The residue that stood out at this site was a glutamate on the target's surface, set in a helix with an aspartate and two arginines close by, so that any partner met both signs of charge within a small area. Around that charged patch lay greasier ground: leucines, a phenylalanine, and small residues such as threonine and glycine. The target was a DinB family protein from a Chloroflexota bacterium, and the binder was a nanobody, a single antibody domain that makes contact mainly through three loops, CDR1 to CDR3. Nothing here was tested at the bench: the structures and the outcomes alike were computed by a model.

Target sequence: MTGTVMAEALAHIYTLNHRNALEAVADLDEDKLRWRPPRSNSVAFNLWHIARWADHFQSILSTMTPTLRERIGATPELWTRAGYAAKWGFPQDGLGTVQTGMGMDEDASAKLALPAKPELLHYVTGAFELADRGVRLVRDDDLTQPAELDADRVPWLSSPTQYGTVGIWIATGIRHEARHLGMIEALKGASGLRGTVTV

Starting nanobody: EVQLVESGGGLVQAGGSLRLSCAASGRTFSIWLMGWFRQAPGKERTFVARIHWRYGFKYYADSVKGRFTISRDNAKNTVYLQMNSLKPEDTAIYYCAATDDVEYPDEYDYWGQGTQVTVSS

Co-folded model of the target and the binder:
Amino acid sequence: MTGTVMAEALAHIYTLNHRNALEAVADLDEDKLRWRPPRSNSVAFNLWHIARWADHFQSILSTMTPTLRERIGATPELWTRAGYAAKWGFPQDGLGTVQTGMGMDEDASAKLALPAKPELLHYVTGAFELADRGVRLVRDDDLTQPAELDADRVPWLSSPTQYGTVGIWIATGIRHEARHLGMIEALKGASGLRGTVTV
Amino acid sequence: EVQLVESGGGLVQAGGSLRLSCAASGRTFSIWLMGWFRQAPGKERTFVARIHWRYGFKYYADSVKGRFTISRDNAKNTVYLQMNSLKPEDTAIYYCAATDDVEYPDEYDYWGQGTQVTVSS
């Protein structure tokens, strides 16, 4: 096996989500970042949510197999290591599953005091950088390895083998982040701005 | 190890322009932020601008916003600072800096030797 062709394709698609998310918000002022229609989350919330998932995703990937632990090195979430919840004055509970916003109450998400764009993007780009570094170190031989997950770190699991392989874990990350990128583009359109999804 | 070498400083009249360059060499693959700082005589070093290596996102100190532009050339591993509408207050030694530390993004690990910019009135 030549070692990296499929892994490079997955890494490309995964990291493209991050570039597209940053491009989608590049021209937004603070009002547009925070605008939300009824029963929907803001662009800022969706961007934070993508970054929290990327941060969580990379931390799991970095220890998912002995080979990946050796090559990537165990990489705890930037969110916890750098104390971002405390820096932003976020509560210690009510931030959804593993503090990613997943399952978060709609009224609570609407009231979440996300920081100004420069501070928000400091975390977002750091989380994306860690996730991109990790996924770029994956090789084709890793992709078929069992993805045995710890329920303490992935508490929505119905079984330790729910995702099957490392490759499926990566594909799930691609899918999840792309969904929220689509929500960002839709919110831009709903607020009267041009989206970037057609380009 | 990363080495940074600045160039392009000099003497310029107020209202003029200069372009600083910072060439990075060594293990540049791991760099995620590069930036410019400046130190006026008798003052502490202060932030000027930064750029995310991979994503190109840029951030500027308020005092230079609209006048300075940071950019990079991936092929040359080089970051630029285009300085327009220069003021005497911009007089300083300008330092290029870089970091690969995502946890402490405000603490830059690699520094150039600096290049002098002098703006005469």

Residues were numbered sequentially along each chain, not by an antibody scheme. The glutamate was the target's E129, with D132, R133 and R136 nearby. In the starting model, the binder's R54 formed a salt bridge with E129, W32 lay over T125, G126 and E129, and Y55 reached L22, F128 and D132. In CDR3, E103 paired with the target's R81. Each step changed one binder residue in the incumbent, the best design so far.

Step 1 was the swap Y59L, at the end of CDR2. Predicted binding was essentially unchanged, and the incumbent stayed. Y59 had rested against the target's P118, and L59 did the same. Y55 gained a contact with R19, while R50 lost its packing against H122. A likely reason for the flat result is that either side chain offered P118 a nonpolar surface.

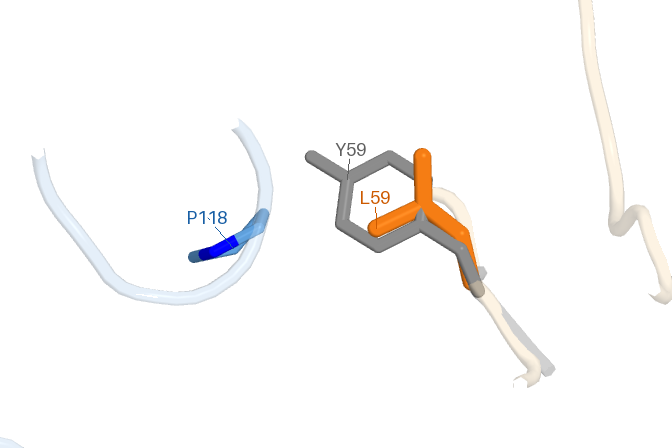
Y59L beside the target's P118, with the old side chain in gray, the new one in orange and the target in blue. These views use one predicted model apiece and draw its polar contacts as dashes; the text counts only contacts that most of the models share.

Step 2 was the swap W32R, in CDR1. Predicted binding was reduced, and the incumbent stayed. W32 had covered T125, G126 and E129 on the target with its broad ring system; the model could not place R32 with confidence. Arginine could in principle have paired with E129, but it brought no aromatic surface, and that loss probably mattered more.

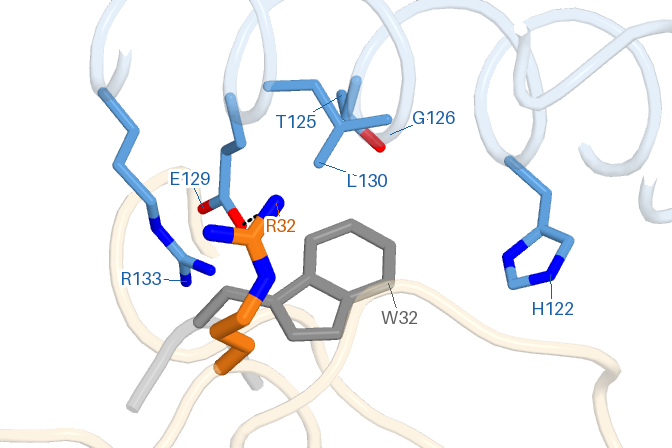
W32R near the target's H122, T125, G126, E129, L130 and R133.

Step 3 was the swap R50H, at the start of CDR2. It underperformed the incumbent in silico and was not carried forward. R50 had both hydrogen-bonded to the target's H122 and lain against it, whereas H50 had no reliable modelled position. Histidine is shorter than arginine, so it may have been less able to keep that contact.

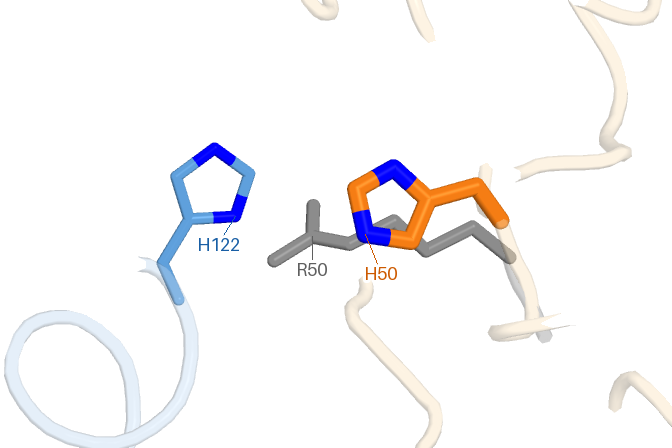
R50H facing the target's H122.

Step 4 was the swap Y55Q, in the middle of CDR2. It was computed to be unfavorable, so the incumbent remained. Y55 had done two jobs, resting on the target's L22 and F128 and hydrogen-bonding to D132. Q55 was not confidently placed. Glutamine can still hydrogen-bond, but it has no aromatic ring to set against the greasy residues, which is a plausible reason for the loss.

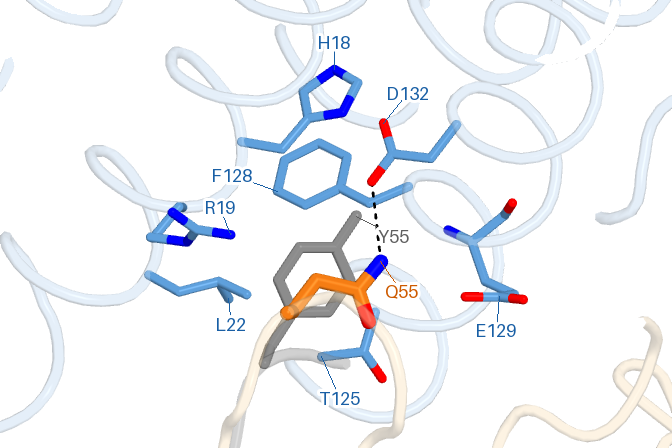
Y55Q among the target's H18, R19, L22, T125, F128, E129 and D132.

Step 5 was the swap R54E, also in CDR2. Predicted binding was reduced, and the incumbent stayed. R54 had held a salt bridge with the target's E129, despite sitting near the like-charged R136. The model gave E54 no dependable position. The swap reversed the charge, so attraction to E129 would have become repulsion; the nearby arginine evidently did not make up for it in the prediction.

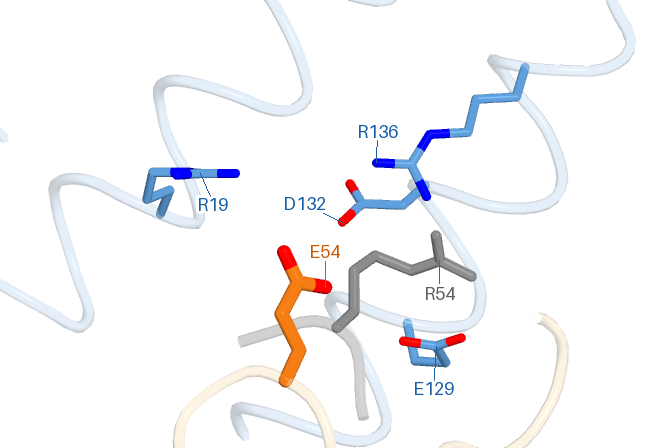
R54E near the target's R19, E129, D132 and R136.

Step 6 was the swap D100S, early in CDR3. Predicted binding did not move appreciably, and the incumbent was kept. Residue 100 hydrogen-bonded to the target's R133 through its own backbone, and that bond was present with either side chain. This suggests that the aspartate's charge contributed little here, even with an arginine as the partner.

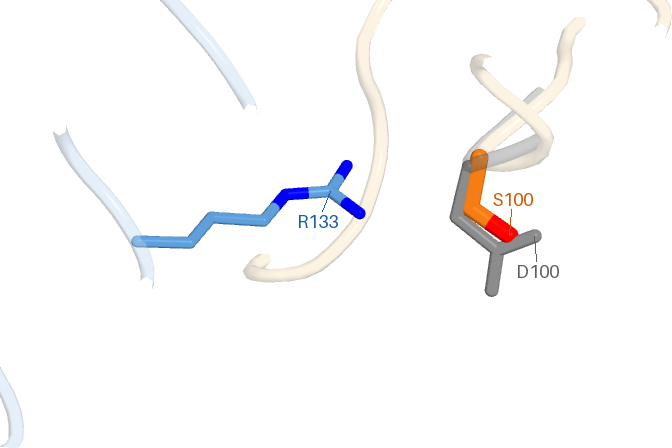
D100S at the target's R133.

Step 7 was the swap E103Y, further along CDR3. It outperformed the incumbent in silico by a wide margin and became the new incumbent. E103 had lain against the target's R81 and formed a salt bridge with it. Y103 gave up that bridge, touched P76, L78, R81 and L130, and hydrogen-bonded to the backbone of P76 through its side chain. F57 also gained a contact with T125. One inference is that a neutral side chain with a hydroxyl suited this spot better than a charged one.

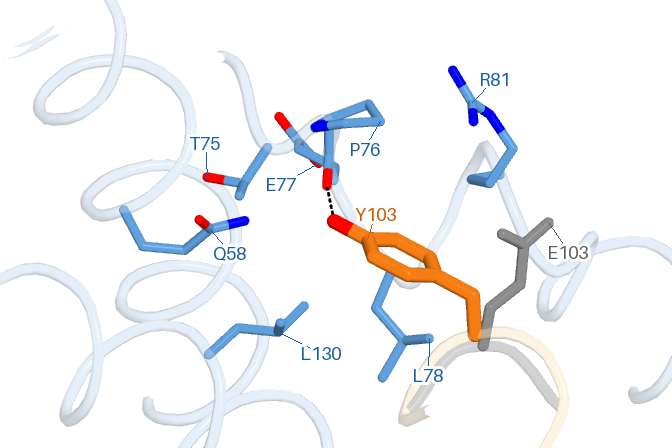
E103Y near the target's Q58, T75, P76, E77, L78, R81 and L130.

Step 8 was the swap Y103S, at the same position. Predicted binding was about level with the incumbent, which stayed. S103 kept only light contact with the target's L78, R81 and L130, and lost the hydrogen bond to P76. Nearby, F57 now met A26 and P105 met L78 and A82, while V102 let go of L78. Since so small a residue kept pace, the gain of the previous step may have owed as much to removing glutamate as to adding tyrosine's contacts.

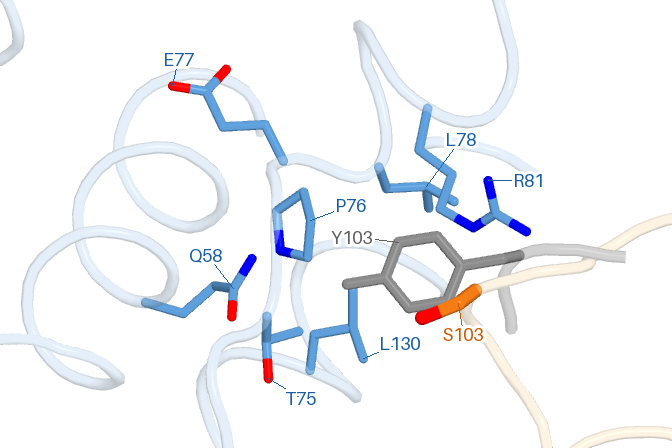
Y103S near the target's Q58, T75, P76, E77, L78, R81 and L130.

Step 9 was the swap W32S, back in CDR1. It was computed to be unfavorable, and the incumbent held. In this incumbent, W32 touched the target's H122 as well as T125, G126 and E129. S32 kept no more than a slight contact with R133, and the neighboring H52 lost its hydrogen bonds to H122 and T125. Serine is small and polar, so the likely cost was the aromatic cover.

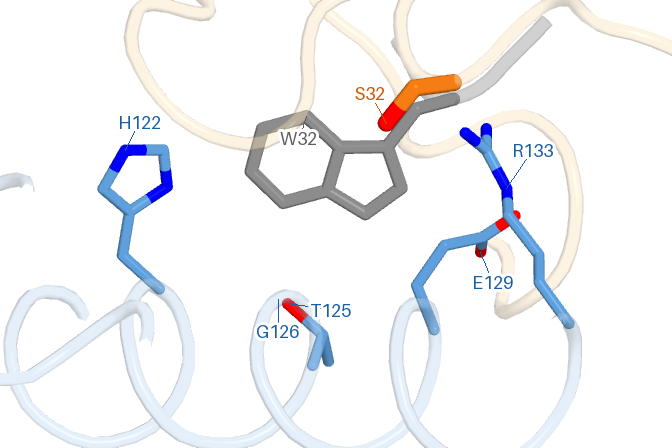
W32S near the target's H122, T125, G126, E129 and R133.

Step 10 was the swap Y103W, in CDR3. Predicted binding was reduced, and the incumbent stayed. W103 kept the contacts with the target's P76, L78, R81 and L130 and added T75, but the hydrogen bond to the backbone of P76 was gone. Elsewhere, Y55 gained H18 and R19, while W32 lost H122 and H52 lost its hydrogen bonds to H122 and T125. More surface at 103 therefore did not help; tryptophan's bulk and its lack of a hydroxyl are possible reasons.

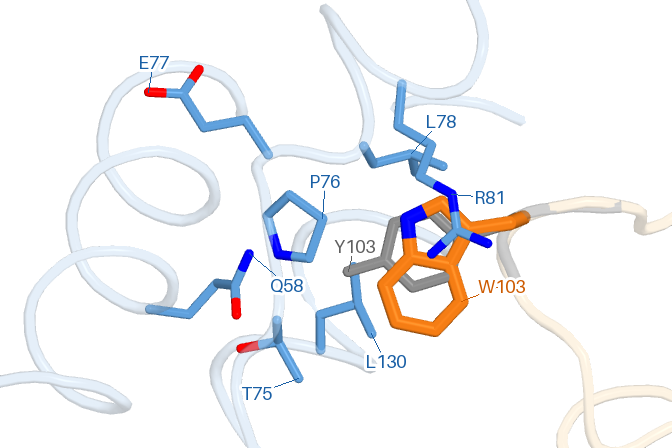
Y103W near the target's Q58, T75, P76, E77, L78, R81 and L130.

Step 11 was the swap W32D, in CDR1. Predicted binding was greatly reduced, and the incumbent stayed. The contacts of W32 with the target's H122, T125, G126 and E129 had no confident replacement, because D32 could not be placed reliably. Aspartate removed the aromatic surface and also put a negative charge near E129, so repulsion probably added to the loss.

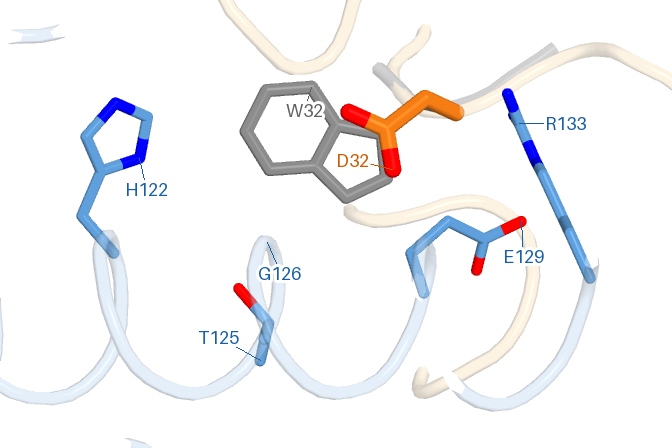
W32D near the target's H122, T125, G126, E129 and R133.

Step 12 was the swap W32F, at the same CDR1 position. Predicted binding was improved, and this became the incumbent. F32 stayed on the target's T125, G126 and E129 but no longer reached H122. Other contacts were lost too: H52's hydrogen bond to H122, F57's contact with T125 and V102's with L78. The contact list alone, then, does not explain the gain. A reasonable inference is that phenylalanine kept the aromatic character in a smaller side chain that fitted better.

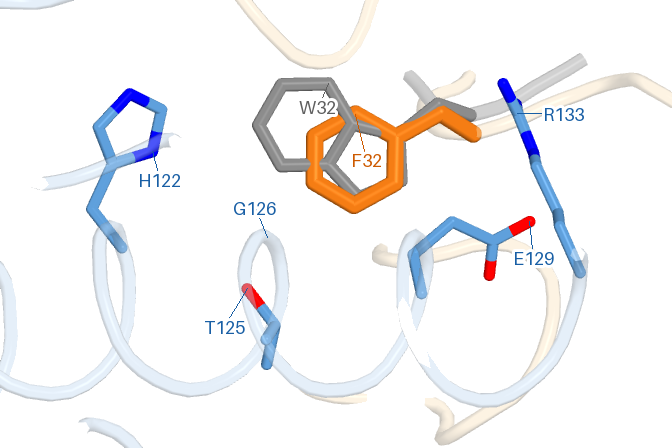
W32F near the target's H122, T125, G126, E129 and R133.

Step 13 was the swap F57V, in CDR2. It outperformed the incumbent in silico and replaced it. F57 had lain against the target's L22, A26 and L121; V57 kept both leucines, let go of A26 and met T125. Valine is smaller but still nonpolar, which may have suited this greasy pocket edge better than a full ring.

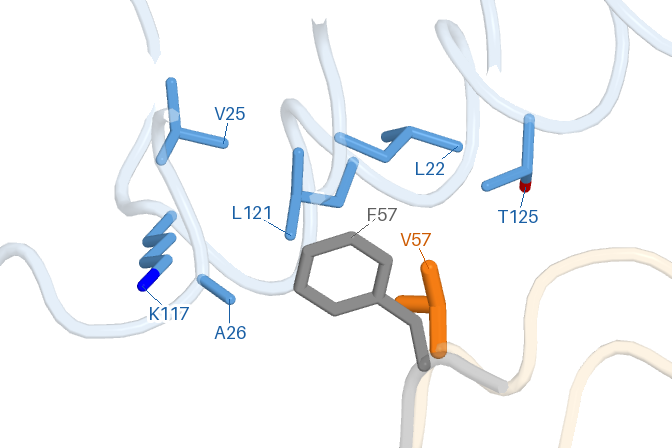
F57V near the target's L22, V25, A26, K117, L121 and T125.

Step 14 was the swap V102I, in CDR3. Predicted binding was essentially unchanged, so the incumbent stayed. I102 kept the target's G126, E129 and L130 and added R133. R54 gained packing against E129 and Y55 gained F128, but D100 lost its backbone hydrogen bond to R133. Valine and isoleucine are close in character, which fits the small effect.

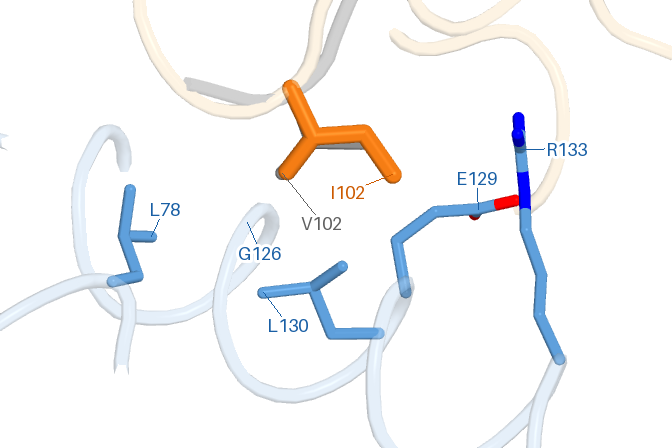
V102I near the target's L78, G126, E129, L130 and R133.

Step 15 was the swap Y104N, also in CDR3. Predicted binding again showed no real change, and the incumbent stayed. Y104 had only grazed the target's R81, and N104 made no lasting contact at all. With so little touching the target beforehand, there was little to lose.

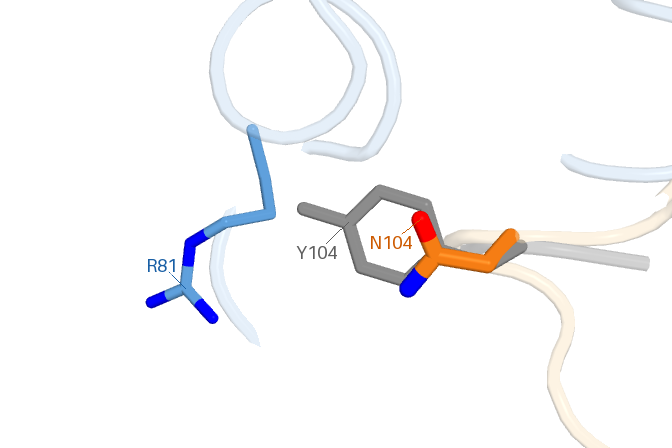
Y104N near the target's R81.

The overall best was therefore the incumbent from step 13, which carried E103Y, W32F and F57V. Its predicted binding was far better than that of the starting design, and its interface was modelled with confidence.

Final nanobody: EVQLVESGGGLVQAGGSLRLSCAASGRTFSIFLMGWFRQAPGKERTFVARIHWRYGVKYYADSVKGRFTISRDNAKNTVYLQMNSLKPEDTAIYYCAATDDVYYPDEYDYWGQGTQVTVSS

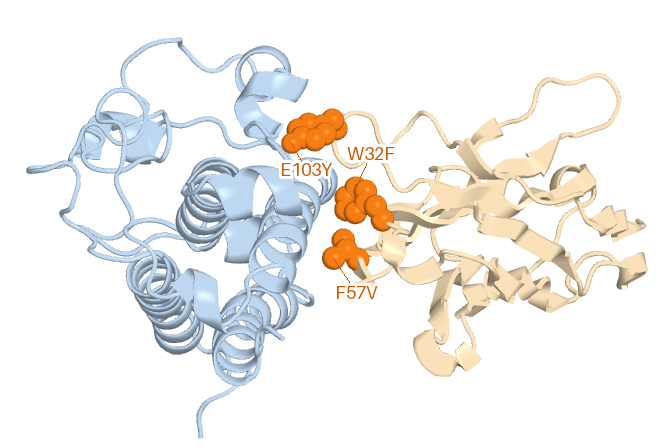
The whole final complex, with the target in pale blue, the binder in pale orange and the side chains that differ from the start as orange spheres.

What this target wanted, as far as the predictions went, was a binder that matched its charges in CDR2 and covered the neighboring surface with well-sized nonpolar groups. Position 54 favored a positive charge: in the final model R54 bridged both E129 and D132, and reversing its sign was unfavorable. Position 55 favored tyrosine over glutamine, with its ring near H18, R19 and L22 and a hydrogen bond to D132. Position 50 favored arginine over histidine beside H122.

Position 32 favored an aromatic side chain over T125, G126 and E129, phenylalanine ahead of tryptophan; serine, arginine and above all aspartate were the ones to avoid. Position 57 favored compact, nonpolar valine over phenylalanine against L22, L121 and T125. At 103, tyrosine and serine came out level, ahead of both glutamate and tryptophan, so the advice there is to avoid the acid and the largest ring, with the value of tyrosine's own contacts left in doubt.

Positions 59, 100, 102 and 104 tolerated the single swaps tried, which makes them the likelier places to change a residue for other reasons, though one substitution at each says little about the rest.